# Reshaping a nanobody against a cupin protein

The target was a cupin domain-containing protein from Dongia sp., possibly just one domain of it: MGVKLIRFGSNPPAIETGMPGNVISGNPSTKLQNYYTDQTGQFFAGIWESAPGKWQVSYGEEEFCAILAGKAVLTNVEGVAETFQKGDAFVIPKGFTGSWETIEAVKKWYVIFEPKV

The starting binder was this nanobody: QVQLVESVGGLVQPGDSLRLSCAASGPTDSIRVMAWFRQVPGKEREFVSHIRISGSTLYADSVEGRFTISRDSAKRTVYLQMNTLAPEDTAAYYCAAKDLIIHHNVDANTFDSWGQGTLVTVSS

Backbone model:
Amino acid sequence: MGVKLIRFGSNPPAIETGMPGNVISGNPSTKLQNYYTDQTGQFFAGIWESAPGKWQVSYGEEEFCAILAGKAVLTNVEGVAETFQKGDAFVIPKGFTGSWETIEAVKKWYVIFEPKV
Amino acid sequence: QVQLVESVGGLVQPGDSLRLSCAASGPTDSIRVMAWFRQVPGKEREFVSHIRISGSTLYADSVEGRFTISRDSAKRTVYLQMNTLAPEDTAAYYCAAKDLIIHHNVDANTFDSWGQGTLVTVSS
Repeated sequence: MGVKLIRFGSNPPAIETGMPGNVISGNPSTKLQNYYTDQTGQFFAGIWESAPGKWQVSYGEEEFCAILAGKAVLTNVEGVAETFQKGDAFVIPKGFTGSWETIEAVKKWYVIFEPKV
Repeated sequence: QVQLVESVGGLVQPGDSLRLSCAASGPTDSIRVMAWFRQVPGKEREFVSHIRISGSTLYADSVEGRFTISRDSAKRTVYLQMNTLAPEDTAAYYCAAKDLIIHHNVDANTFDSWGQGTLVTVSS
């Protein structure tokens, strides 16, 4: 009944540190604070950070990104590259395959939908 | 607590195939990722492959094209089909699981549950 809103910055979850797979270059350490997961485990929202580096990605989920700081380049399998930086928002649709490169350390809000099969 | 039990590994020849399985028990509804890692003595565990609740998979470059991760329909058992094995694949193989999967993170320290490990030896 009384579902409460979740404000980023309030009662922050512990920072999960990590490293993406299939690193092409750099040392792109990551930090993650996932603020919300819905009761079905398919909807996620939070804050993610990456140090500079480049890695291969293949998305089985839909992801909305809002860049709060830094600069990233996403390149698809055809070699088409797009740059995103502070103030930019975009969607990475399910099925996107290519690379993510963090040029300047990135901080972003994310929303993810990952369907169960 | 989620518990993970790997199948018995083995000793094989270069070029052989071997299939590992990992059965999960306990509160498995929370699992979002099941993964395989491996460890050569004196080195850190390295990521091999994972499968997400969505069915999406990821492979380390060193095994892509040779190894295949899959799971059964109940999503409680994950398999690693290892083809074209080479001496460099000799390691202890570990099954792992976690309840949060965000942004292709493969770092071993993000995984909450681990199996006991199973030895795979590829003769040199």

Numbering runs sequentially along each chain, without an antibody scheme. The site spanned the target's Glu16–Val23 stretch, a strand surface bearing Leu32, Phe44 and Tyr110, and a loop containing Glu114. The binder's CDR3 covered the first two, and its CDR2 met the third.

Structures and binding changes alike were computed, not measured, and reflect how a model judged each variant's interface. Each variant was built from, and compared with, the best design so far, called the reference.

## R52S, L100F, H104T and N105F

Our first variant combined R52S, L100F, H104T and N105F, and ranked lower. In the starting binder, Arg52 formed salt bridges with the target's Glu61 and Glu114, while Leu100, His104 and Asn105 touched target Phe44, Tyr59 and Glu16, respectively. The model could not place the variant reliably, leaving the cause open.

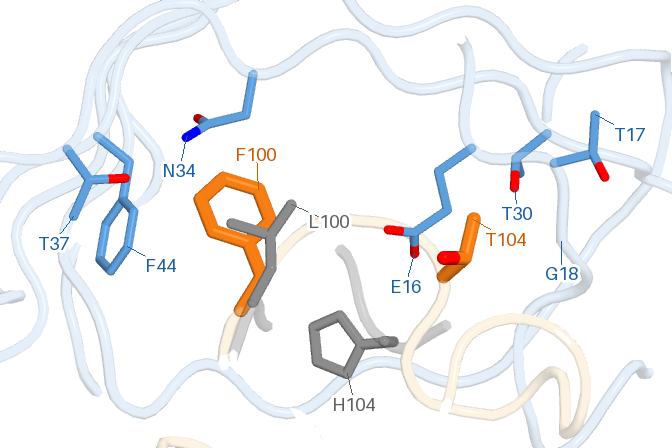
H104T and L100F on the reference pose near target Glu16, Asn34 and Phe44, with old side chains gray, new ones orange and target residues blue. Only one of the repeated predictions is pictured each time, with dashes for its possible hydrogen bonds; the text goes by what most predictions agree on, which may be fewer bonds.

## R52S

R52S alone was predicted to bind more weakly. Serine is short and neutral, so it cannot replace arginine's salt bridges to the two target glutamates. No dependable pose emerged, but that lost charge pairing is the likely explanation.

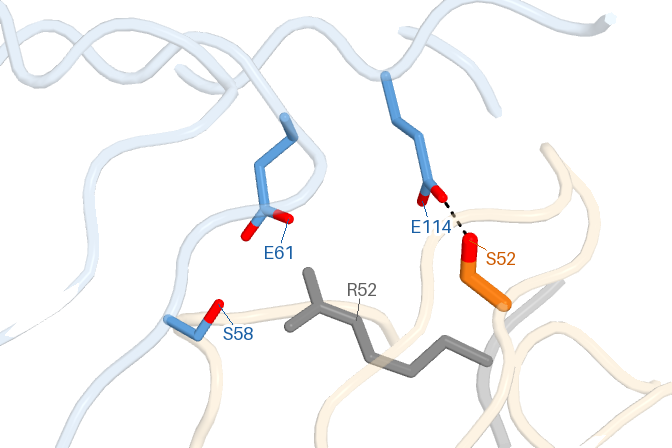
R52S beside target Ser58, Glu61 and Glu114.

## L58K and D107E

L58K with D107E also ranked lower. The binder's Leu58 had grazed target Asn22, and its Asp107 had rested on target Gly18. With the new pose uncertain, we could not separate the added charge from the lengthened acid.

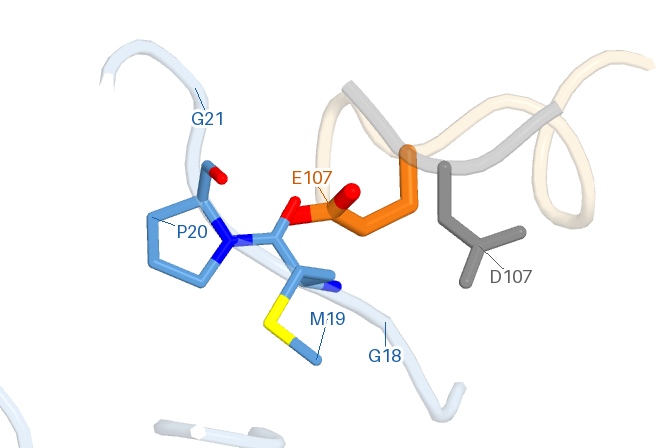
D107E on the reference pose, beside target Gly18 through Gly21.

## S56Q, Y59N, D107S and T110V

Together, S56Q, Y59N, D107S and T110V were predicted to bind more tightly, and this variant became the reference. The binder's Ser56 had hardly reached the target, whereas the longer Gln56 hydrogen-bonded to target Ser58 and Gly60. Binder Ser107 traded packing on target Gly18 for a hydrogen bond to the Met19 backbone.

Binder Asn59 kept a backbone bond to target Asn22, and Val110 still packed on target Glu16. The new hydrogen bonds plausibly outweighed contacts lost at binder Ile102 and Asn105, though no substitution was isolated.

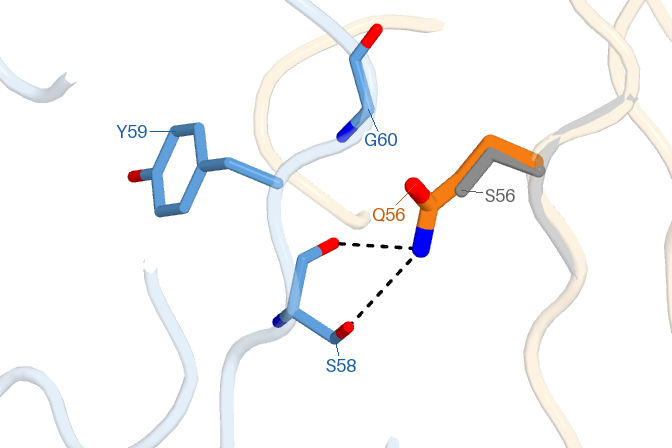
S56Q beside target Ser58, Tyr59 and Gly60.

## H104M and V110K

Predicted binding was much weaker with H104M and V110K. Binder His104 had bonded to the backbone of target Gly21 and Ser58, and Val110 had leaned on target Glu16. Lysine might seem a natural partner for that glutamate, but no credible pose showed such a pairing.

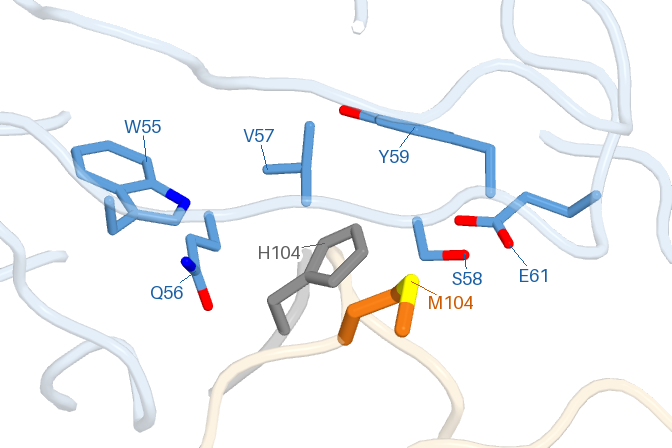
H104M near target Val57, Ser58 and Tyr59.

## S54T, Q56H, I102F and S107V

The variant carrying S54T, Q56H, I102F and S107V ranked far lower. It altered three of the binder's hydrogen-bonding residues and enlarged Ile102, which had fitted against target Leu32, Tyr110 and Ile112. Crowding was possible, but the pose was too uncertain to tell.

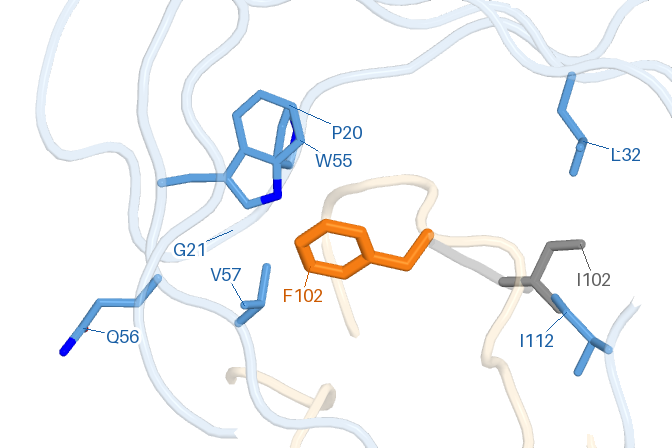
I102F with target Gly21, Leu32, Val57 and Ile112.

## H104N

H104N ranked higher and was carried forward. Asparagine kept the binder's backbone bond to target Gly21 but gave up histidine's contacts with target Val57, Ser58 and Tyr59. Binder Ile102 regained packing on target Phe44, although Arg52 lost its packing on target Glu114. Perhaps the smaller side chain let CDR3 settle better.

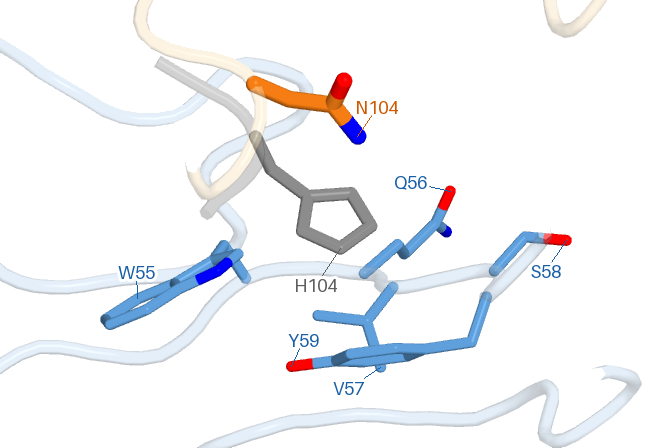
H104N beside target Val57, Ser58 and Tyr59.

## R52F, I53L, N59S and N105S

R52F, I53L, N59S and N105S gave much weaker predicted binding, with no trustworthy pose. Phenylalanine removed the binder's charge at 52, echoing R52S. Yet Ile53 had packed on target Lys116 and Asn105 had bonded to target Met19, so other losses may have contributed.

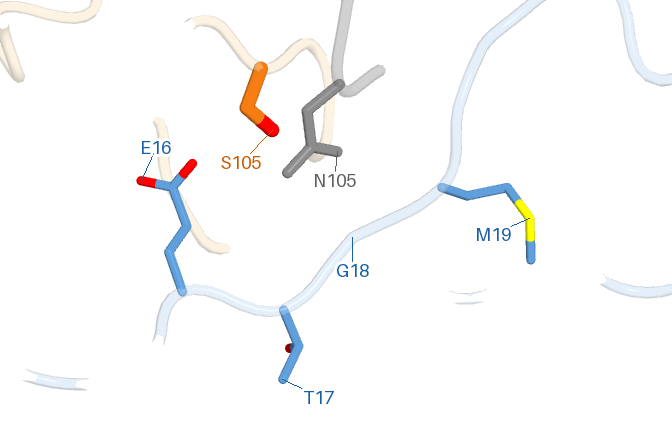
N105S on the reference pose, along target Glu16 through Met19.

## R52Q, L100H, N105R and S107F

With R52Q, L100H, N105R and S107F, the ranking dropped sharply. The binder again lost the Arg52 charge, and polar histidine replaced the leucine on target Phe44. Bulky residues also displaced Asn105 and Ser107, which had lain against target Gly18. Any of these could have mattered, and the pose remained unresolved.

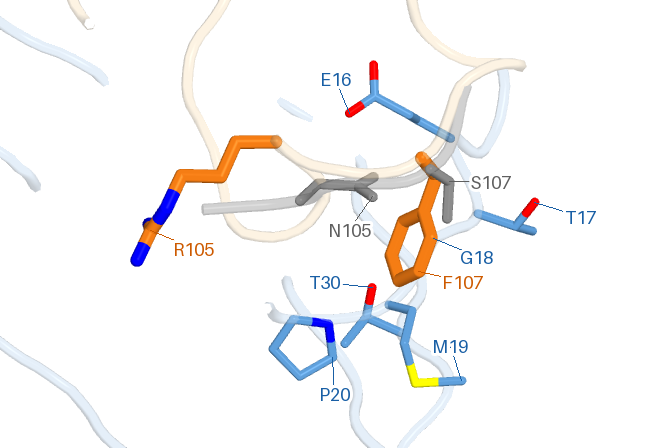
N105R and S107F on the reference pose, near target Gly18, Met19 and Pro20.

## H103V, N104W, N105T and V110H

H103V, N104W, N105T and V110H were together predicted to bind far more weakly. Binder His103 had hydrogen-bonded to target Trp48, Glu63 and Lys108, which valine's side chain cannot do. That was one plausible cause among four substitutions, with no reliable pose to check it against.

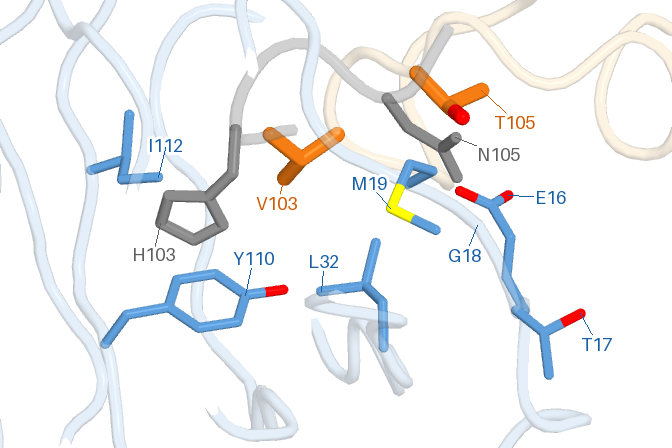
H103V and N105T on the reference pose, near target Glu16, Met19 and Tyr110.

## R52I, Q56M, L58F and S107I

Combining R52I, Q56M, L58F and S107I ranked far lower. Hydrophobic side chains replaced the binder's salt-bridging Arg52 and hydrogen-bonding Gln56 and Ser107. They probably suited those polar partners poorly, though the model found no convincing placement.

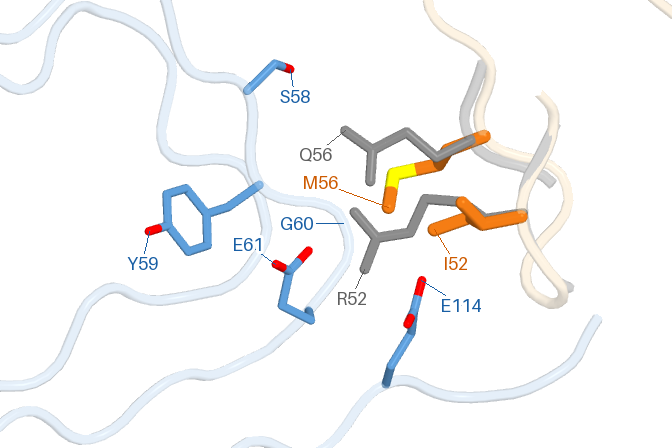
Q56M and R52I on the reference pose, near target Gly60, Glu61 and Glu114.

## Q56S, N59Y, N104E and S107G

Q56S, N59Y, N104E and S107G were predicted to weaken binding greatly. Binder Ser56 lost glutamine's bonds to target Ser58 and Gly60, Glu104 lost the bond to target Gly21, and His103 stopped packing on target Glu63. Binder Tyr59 and Gly107 made backbone bonds to target Asn22 and Met19, apparently too little to compensate.

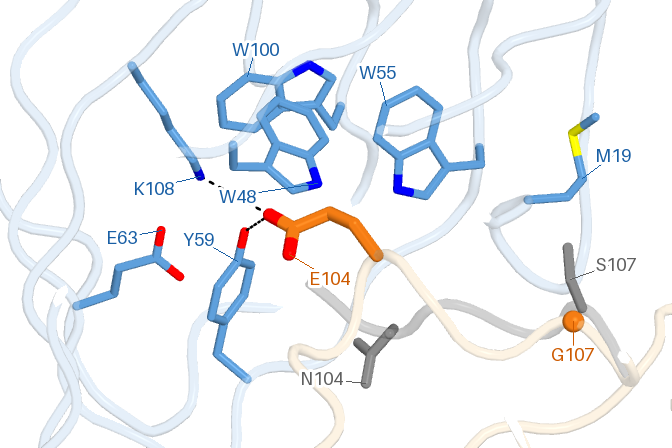
N104E and S107G near target Met19, Tyr59 and Glu63, with the reference laid onto the new pose.

## I101K

On its own, I101K ranked far lower. Binder Ile101 had no steady contact, and lysine merely brushed target Glu114. The pose shifted, taking binder Leu100 off target Asn34 and Phe44 and costing His103 its packing on target Glu63. The damage thus seemed to come through the neighbors.

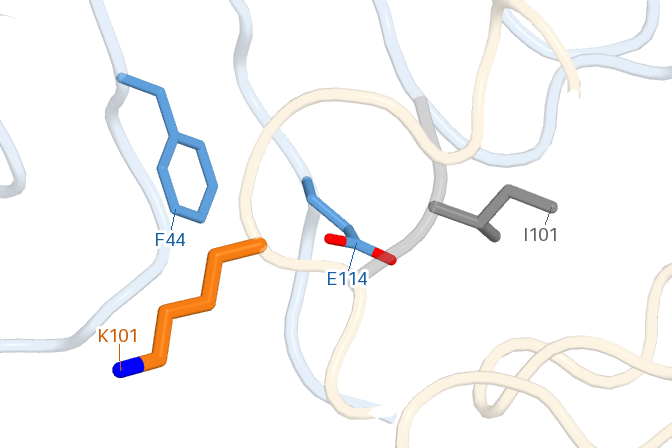
I101K near target Phe44 and Glu114, with the reference laid onto the new pose.

## R32K, K98S, I102F and S107N

Much weaker binding was predicted for R32K, K98S, I102F and S107N. Binder Arg32 had bonded to target Gly41, and Lys98 had formed a salt bridge with target Glu16. Serine removed that charge while phenylalanine again added bulk at 102, but without a firm pose neither could be blamed.

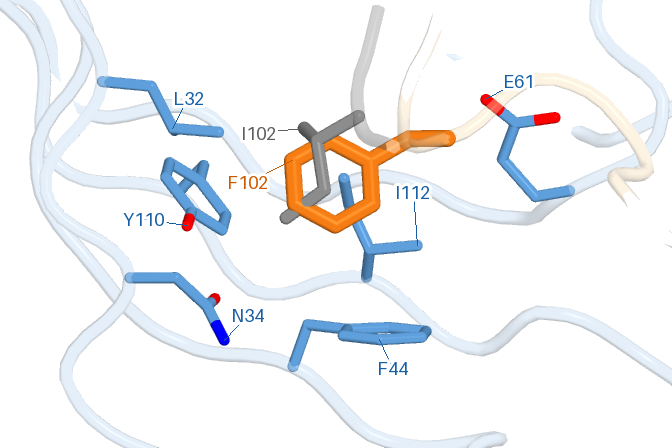
I102F among target Leu32, Asn34, Phe44 and Tyr110.

## I53R and I102V

I53R with I102V ranked lower. Binder Arg53 exchanged packing on target Lys116 for a salt bridge to Glu114 and a bond to Gly41. Binder Val102 kept most of isoleucine's partners, swapping target Asn34 for Ile112. Elsewhere, binder Lys98 lost its salt bridge to target Glu16. With both gains and losses, the contacts did not clearly explain the result.

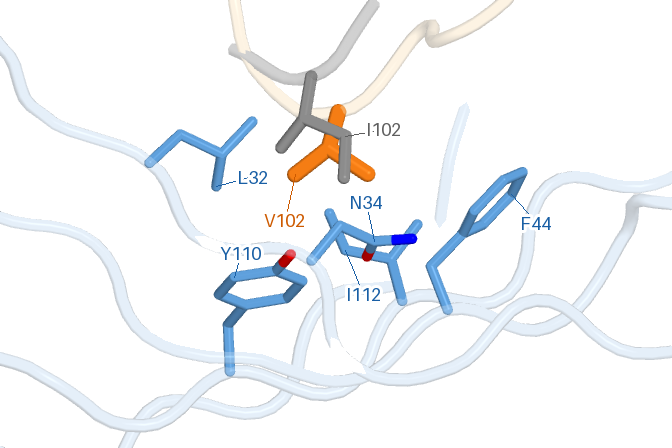
I102V among target Leu32, Phe44, Tyr110 and Ile112.

## I101K and I102P

Paired, I101K and I102P were predicted to bind far more tightly and became the reference. This time binder Lys101 formed a salt bridge with target Glu16 and packed on Leu32. Binder Pro102 kept isoleucine's contacts with target Leu32, Asn34, Phe44 and Tyr110. Binder Asn105 regained its bond to target Glu16, while Arg32 and Lys75 lost hydrogen bonds to the target.

Since I101K alone had ranked far lower, proline evidently made the difference, perhaps by constraining the loop so that lysine faced the glutamate. I102P was never tried alone, so its independent effect remained unknown.

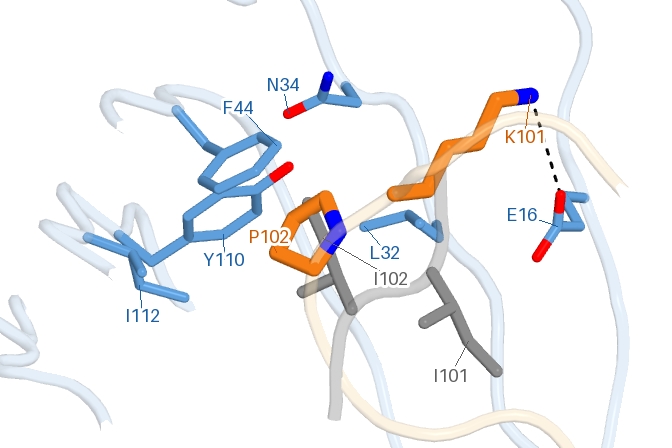
I101K and I102P near target Glu16, Leu32, Phe44 and Tyr110.

## L58A

L58A ranked far lower. Binder Leu58 had only skimmed target Pro20 and Asn22, yet with alanine the pose moved, and binder Arg52, Asp61 and Val106 lost packing on target Glu114, Asn22 and Met19, respectively. Leucine may have braced the binder more than its light contacts suggested.

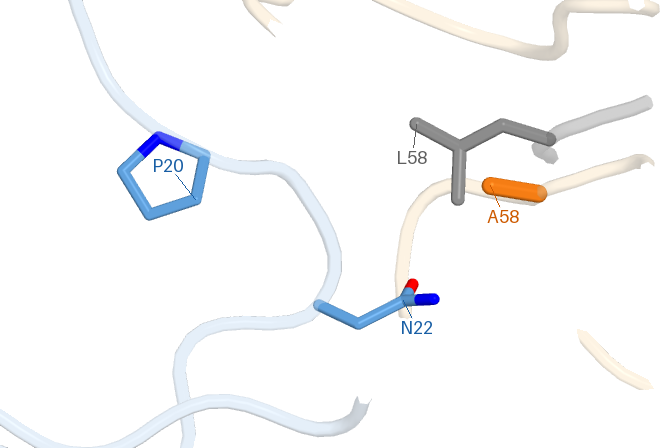
L58A beside target Pro20 and Asn22.

## The final design

The best design overall carried S56Q, Y59N, I101K, I102P, H104N, D107S and T110V: QVQLVESVGGLVQPGDSLRLSCAASGPTDSIRVMAWFRQVPGKEREFVSHIRISGQTLNADSVEGRFTISRDSAKRTVYLQMNTLAPEDTAAYYCAAKDLKPHNNVSANVFDSWGQGTLVTVSS

It ranked far higher than the start, and its interface was predicted with confidence.

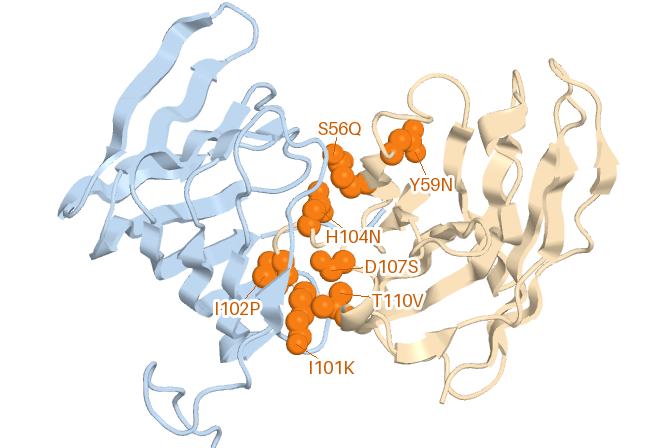
The final complex, with the target pale blue, the binder pale orange and substituted side chains as orange spheres.

## What this target wants

The predictions favored a CDR3 with compact, nonpolar Leu100 and Pro102 on the target surface around Phe44, and His103 hydrogen-bonding to target Glu63 and Lys108. Binder Asn105 and Val106 followed the backbone around target Met19, and the modest, neutral Asn104 was preferred to histidine.

Two target glutamates called for positive partners: binder Arg52 for Glu114, supported by Ser54, and Lys101 for Glu16. Binder Gln56 and Ser107 belonged to a favorable combination, suggesting polar side chains there.

The predictions argued against removing the charge at binder position 52, trimming Leu58, or introducing Lys101 while keeping Ile102. Phenylalanine at 102 and bulky residues at 105 or 107 also fared poorly, though only alongside other substitutions.